Client: The target is the bacterial protein ArdB: MANIVTAKIYGPAQKMRFLPYAFAEFYLQAENYVCSFMKKYAVGYDGGCWEYITYENGACAFIAPDGYQLTLPNYFDEPVSAKEAGIIVALYAYSHFCYVAFERGWQRVNETMAERYHTLRDFTETLPPESQSRIFRAID

The starting design is a 73-residue minibinder: SEYQELRYQTPVILGMVAQQPPSDESRRLVKELKRAMSALKKDPENREIIARVKAIQERLRELVAEAERAAAQ

Modelled complex:
Amino acid sequence: MANIVTAKIYGPAQKMRFLPYAFAEFYLQAENYVCSFMKKYAVGYDGGCWEYITYENGACAFIAPDGYQLTLPNYFDEPVSAKEAGIIVALYAYSHFCYVAFERGWQRVNETMAERYHTLRDFTETLPPESQSRIFRAID
Amino acid sequence: SEYQELRYQTPVILGMVAQQPPSDESRRLVKELKRAMSALKKDPENREIIARVKAIQERLRELVAEAERAAAQ
């Protein structure tokens, strides 16, 4: 039986190790972005215990406190699992910080955000078809 | 390479577009961009796919610029 690199989950106590690794100079803004995104689009969101995850291919994302109905401006309006919500908000955050880094001329940070986006997108392509479809429709 | 540059630019443009209210055209082009980038990843030297990605990225930048001008009035 071949050994497979498995996902690693970080609890709230490891937030300050995970966020700077995933988001570089944007690590504080990433936390604010996630909170704002969930308050705006996740029906009934009232905080909770977030976890952080590095997936098998190195992708960095969140695990939300629960599953939620997400109601997004692109007309996506479906229930998603805690892990799906965490992937969706991470993809939105990475592309947002690509834009912010681009506007600031922060080329190295921009490249890191772009690579985080693509690595997480690649991981999403490995998920079961229904989960993959939901995530991609949410980020359209 | 052209592939690496287009790959780098794609999430930047997605972030730019996300600053604006969605339109039917921008939503359609975002879907097409993601599909074209997936195809380009499998065939990075394909000149037709490269040209398609460049055209979509340029049109999305135009839509963002139009929206920014409208908001400033």
């Amino acid at each position: 039986m071949a050994n497979i690199v498995t996902a690693k989950i970080y609890g709230p106590a490891q937030k300050m190790r995970f966020l700077p690794y995933a988001f570089a100079e944007f690590y504080l803004q990433a936390e604010n972005y996630v909170c704002s995104f969930m308050k705006k689009y996740a029906v009934g969101y009232d905080g909770g215990c977030w976890e952080y995850i590095t997936y098998e291919n190195g992708a960095c994302a969140f695990i939300a406190p629960d599953g939620y109905q997400l109601t997004l401006p692109n007309y996506f309006d479906e229930p998603v699992s805690a892990k799906e919500a965490g992937i969706i908000v991470a993809l939105y955050a990475y592309s947002h910080f690509c834009y912010v880094a681009f506007e600031r001329g922060w080329q190295r940070v921009n490249e890191t955000m772009a690579e985080r986006y693509h690595t997480l997108r690649d991981f999403t392509e490995t998920l079961p078809p229904e989960s993959q479809s939901r995530i991609f429709r949410a980020i359209d | 390479s052209e592939y690496q540059e287009l790959r780098y630019q794609t999430p930047v443009i997605l972030g730019m577009v996300a600053q604006q209210p969605p339109s039917d055209e921008s939503r359609r082009l975002v879907k097409e961009l993601k599909r074209a980038m997936s195809a380009l990843k499998k065939d990075p030297e394909n000149r037709e796919i490269i040209a398609r990605v460049k055209a979509i990225q340029e049109r999305l930048r135009e839509l963002v610029a139009e929206a920014e001008r409208a908001a400033a009035q």

How does it sit?

Consultant: The structures are predicted, and each effect reflects a computed interface score rather than a measurement. On binder helix 1, P11 nestles among target S95, C98, A114, Y117 and H118, while V12, M16 and Q19 cover the patch around target Y99 and F102. Helix 2 runs past target Y75, I139 and D140, and its K41 forms salt bridges with target D122 and E125.

Client: What does P11->V/K34->W do?

Consultant: P11 occupies that niche, and K34 pairs with target D140 and hydrogen-bonds to the I139 backbone. Predicted binding is greatly reduced. No reliable pose emerges, and neither change can be blamed separately.

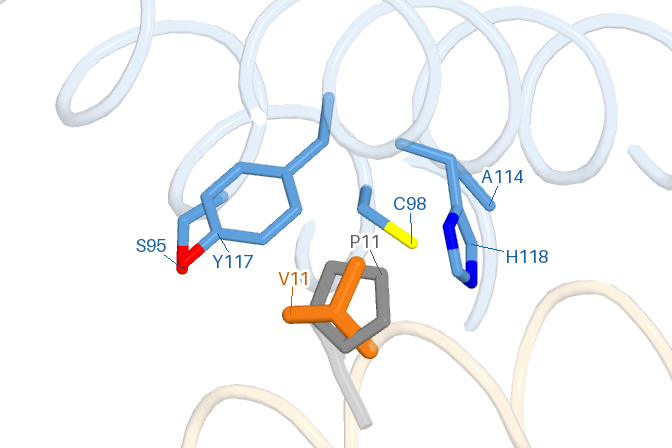
P11->V, with the old side chain gray, the new one orange, and target S95, C98, A114, Y117 and H118 blue. Only one of the repeated predictions is pictured each time, with dashes for its possible hydrogen bonds; some don't hold up in repeat predictions, and the text doesn't count them.

Client: And Q19->D?

Consultant: Q19 hydrogen-bonds to target H96 and rests against Y99. Predicted affinity falls sharply, leaving no trustworthy pose. Aspartate is probably too short and too charged to lie against that aromatic surface.

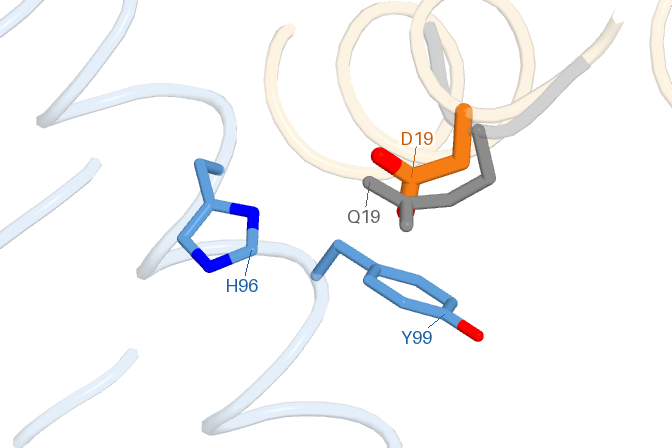
Q19->D laid onto the parent's pose, beside target H96 and Y99.

Client: What about R27->L?

Consultant: R27, on helix 2, leans on target Y75. The change is predicted to be helpful, and this variant becomes the parent, the design that further changes build on. Leucine touches both N74 and Y75 of the target, suggesting that a compact hydrophobic group fits better than a long charged one.

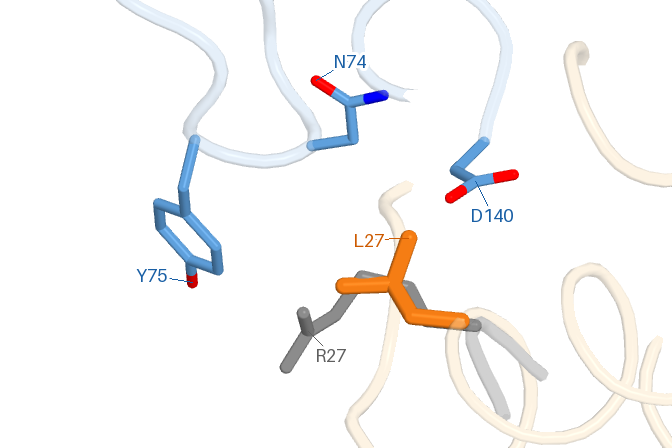
R27->L with target N74, Y75 and D140.

Client: How does R7->V/Q19->N fare?

Consultant: R7, on helix 1, forms a salt bridge with target E115 and a backbone hydrogen bond to H118; Q19 meets target H96 and Y99. The variant is far inferior by the score and cannot be placed with confidence. Both side chains shorten, so either may fall short of its partners.

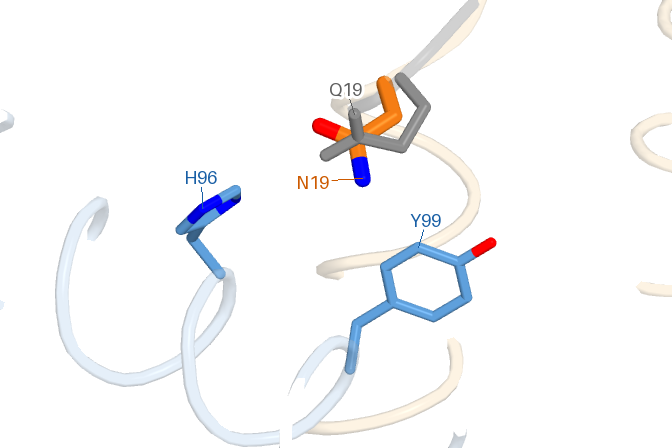
Q19->N laid onto the parent's pose, beside target H96 and Y99.

Client: And P11->Y/E68->Y?

Consultant: P11 sits in its niche, whereas E68, on helix 3, only grazes target Y99. The pair is predicted to be very harmful, with no dependable pose. Crowding by tyrosine at 11 is plausible, though this variant does not isolate it.

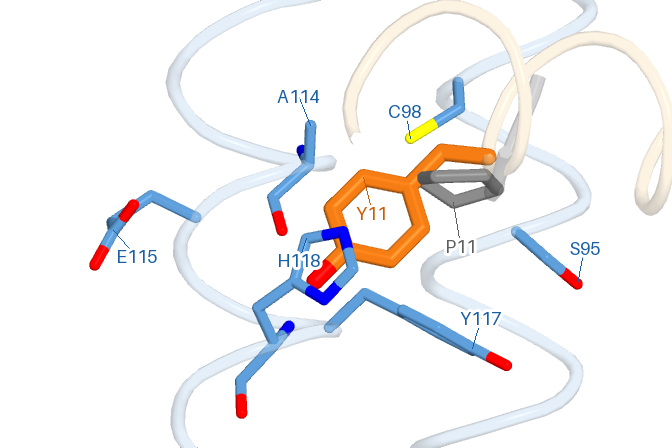
P11->Y laid onto the parent's pose, among target S95, C98, A114, E115, Y117 and H118.

Client: What happens with S38->Y?

Consultant: S38, on helix 2, scarcely reaches target E125. Predicted binding is essentially unchanged, and the parent keeps serine. Tyrosine does lie against E125, but that contact apparently adds little.

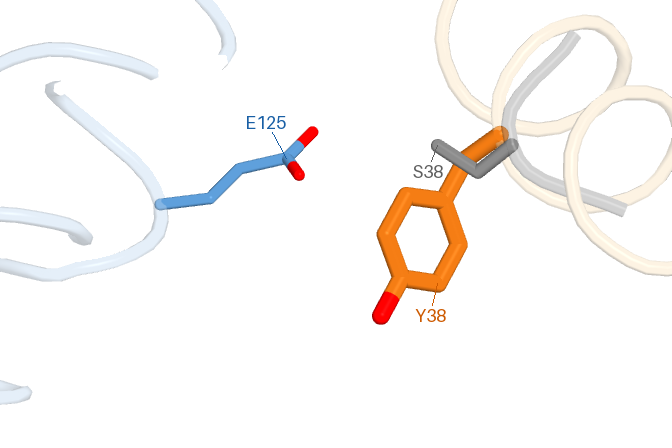
S38->Y with target E125.

Client: What about P11->F?

Consultant: This changes only the proline enclosed by target S95, C98, A114, Y117 and H118. It is predicted to impair binding severely. No convincing pose remains, probably because the niche cannot accommodate a large aromatic ring.

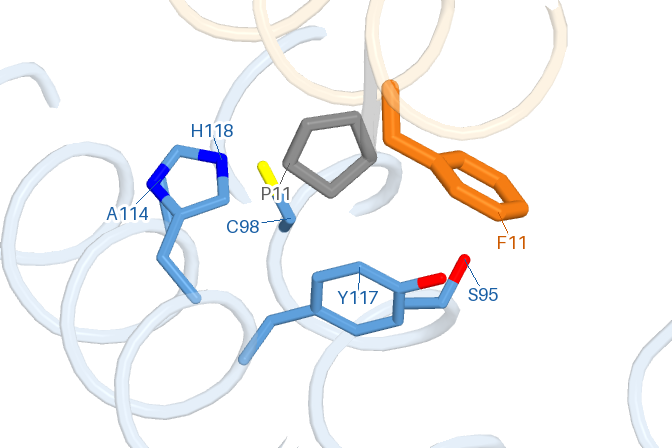
P11->F among target S95, C98, A114, Y117 and H118.

Client: And Y8->N/R47->Q?

Consultant: Y8, on helix 1, hydrogen-bonds to target N110 and touches E111 and A114; R47, on helix 3, has no consistent target contact. Predicted affinity rises, and both changes enter the parent. N8 merely brushes target A114, and Q47 still has no steady partner, so the contacts explain neither the gain nor which change supplies it.

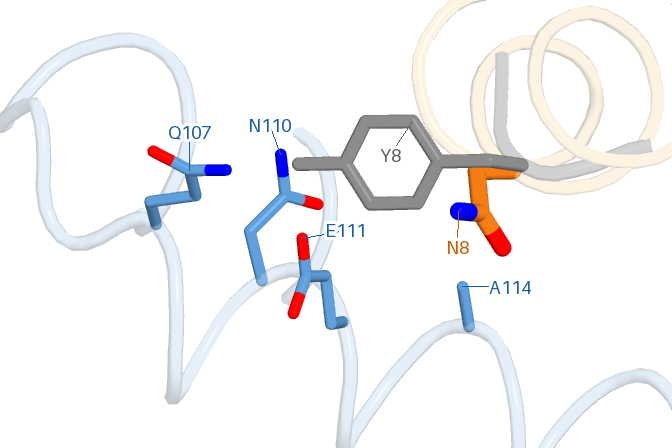
Y8->N with target Q107, N110, E111 and A114.

Client: How about P11->A/Q19->N?

Consultant: P11 fills the niche beside target C98, and Q19 engages target H96 and Y99. Predicted binding is much reduced, and the pose is uncertain. Alanine may underfill the niche and asparagine may lack reach, but their effects cannot be separated.

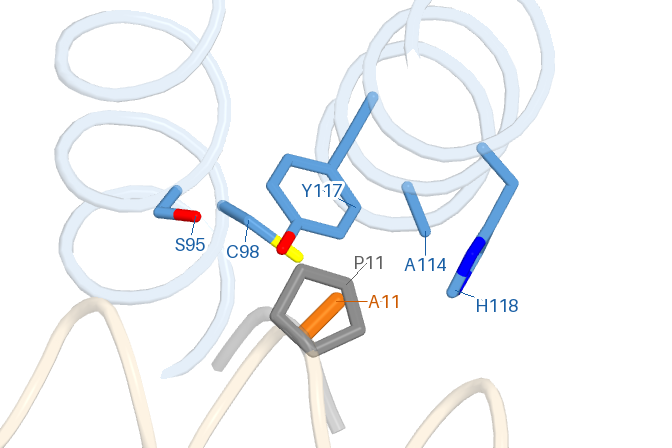
P11->A among target S95, C98, A114, Y117 and H118.

Client: What does R7->S do?

Consultant: R7 pairs with target E115 and lies along H118. The change is predicted to be strongly harmful. Serine hydrogen-bonds to H118 but gives up the salt bridge and packing. Binder V12 gains target Y99, while binder L14 and K41 lose target Y117 and E125, respectively. Arginine's length or charge may help seat the whole binder.

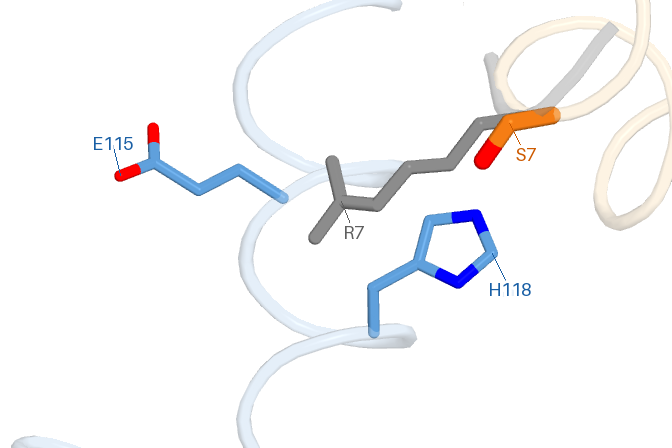
R7->S with target E115 and H118.

Client: And K31->Y?

Consultant: K31, on helix 2, rests against target D140. This variant is inferior by the score. Tyrosine hardly reaches D140, and binder L14 loses target Y117. A flexible, positive side chain probably suits this acidic neighbor better.

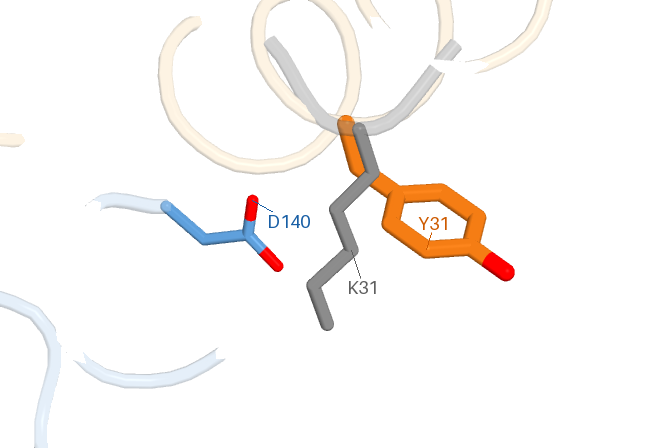
K31->Y with target D140.

Client: What about Q19->F/K34->E?

Consultant: In the parent, Q19 contacts target H96 and Y99, and K34 forms a salt bridge with target D140. Predicted affinity falls steeply. F19 instead meets target Y41, P73 and Y92, E34 just skims target R121, and binder V12 gains target Y99. Repulsion between glutamate and D140 could contribute, as could the redirected side chain at 19.

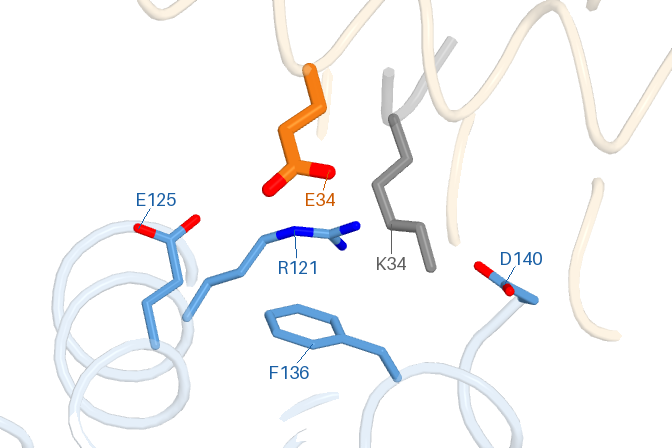
K34->E with target R121, E125, F136 and D140.

Client: How does K34->F compare?

Consultant: It replaces the same lysine paired with target D140. Predicted binding is reduced. Phenylalanine lies against target R121 and D140, but packing alone seems a poor substitute for a polar interaction.

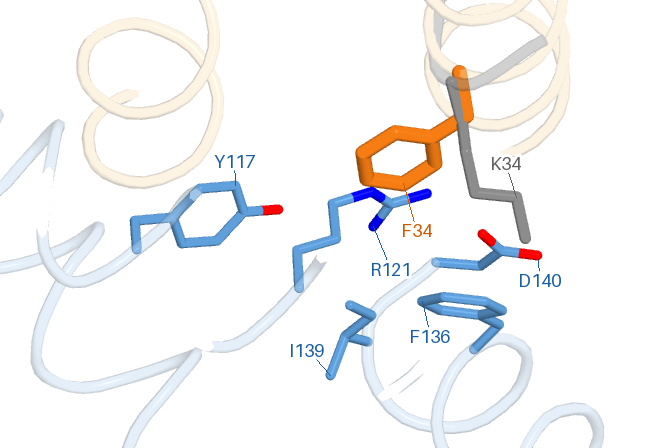
K34->F with target Y117, R121, F136, I139 and D140.

Client: And Q19->M?

Consultant: Q19 offers a hydrogen bond to target H96 and packing against Y99. The change is predicted to be harmless but brings no clear gain, so glutamine stays. Methionine keeps only the Y99 contact, suggesting that a long, flexible, neutral side chain matters more than the hydrogen bond.

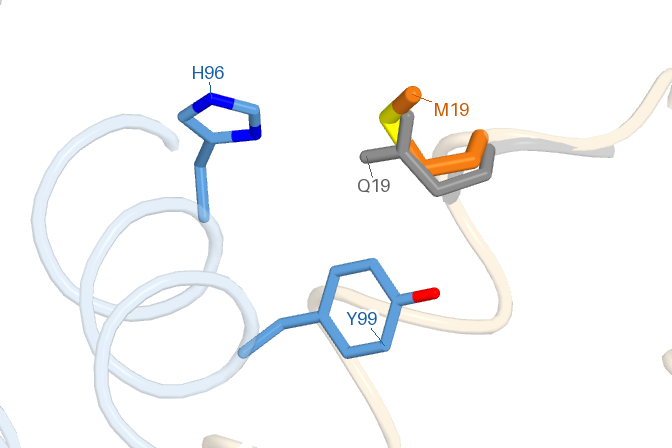
Q19->M with target H96 and Y99.

Client: What happens with K34->H?

Consultant: Again, the lysine's partner is target D140. Predicted binding is improved, and H34 joins the parent. Histidine hydrogen-bonds to target R121 and nestles against I139 and D140, plausibly combining ring packing with polarity that phenylalanine lacks. Binder L14 loses target Y117 here too, so that contact appears dispensable.

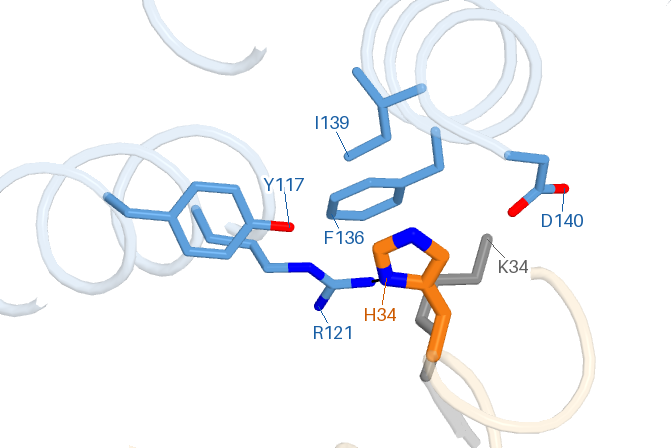
K34->H with target Y117, R121, F136, I139 and D140.

Client: And G15->I/S38->H?

Consultant: G15, on helix 1, lightly touches target S95, H96 and Y99, and S38 now grazes target R121. Together the changes are predicted to impair binding greatly, with no reliable pose. Since position 38 tolerates tyrosine, isoleucine crowding the space at 15 is the likelier cause, though unproven.

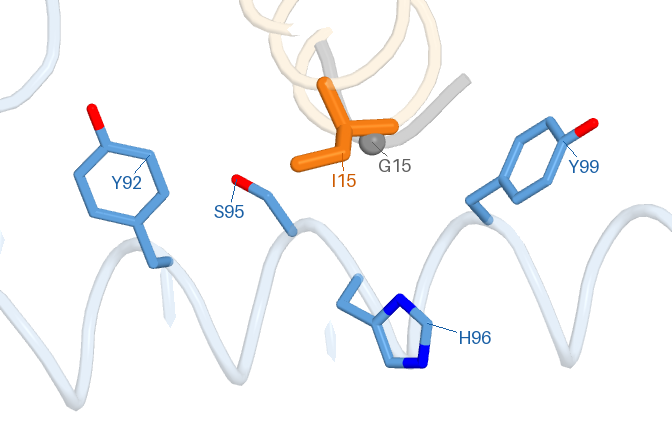
G15->I with target Y92, S95, H96 and Y99.

Client: Which design ranks highest overall?

Consultant: The one carrying Y8->N/R27->L/K34->H/R47->Q, which is far superior to the start by the score and has a confidently predicted interface: SEYQELRNQTPVILGMVAQQPPSDESLRLVKELHRAMSALKKDPENQEIIARVKAIQERLRELVAEAERAAAQ

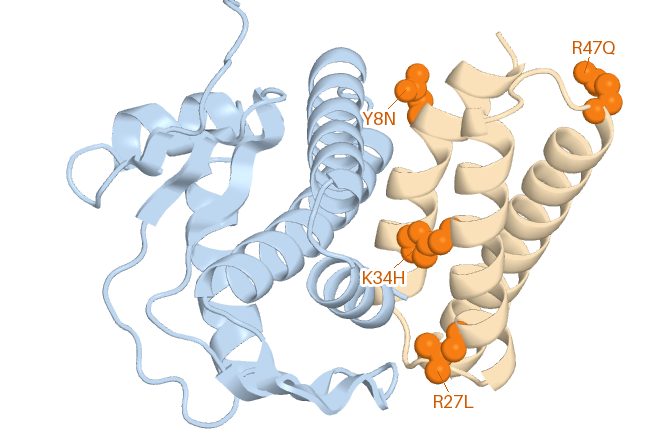
The final complex, with the target pale blue, the binder pale orange and side chains that differ from the start as orange spheres.

Client: So what does this target want from a binder?

Consultant: On binder helix 1, the predictions favor compact proline at 11 and a long, neutral glutamine or methionine at 19. They also favor arginine at 7, against target H118, although its salt bridge is absent from the final model. V12 and M16 supply hydrophobic contacts but are untested.

On helix 2, they favor leucine at 27 against target Y75, lysine at 31 beside target D140, and histidine at 34, able both to pack and to hydrogen-bond to target R121. K41, also untested, pairs with target D122 and E125. Elsewhere in the binder, N8 and Q47 are supported only as a pair.

The predictions argue against a bulky ring at 11, aspartate at 19, serine at 7, tyrosine at 31, phenylalanine at 34 and, less certainly, a large side chain in place of G15.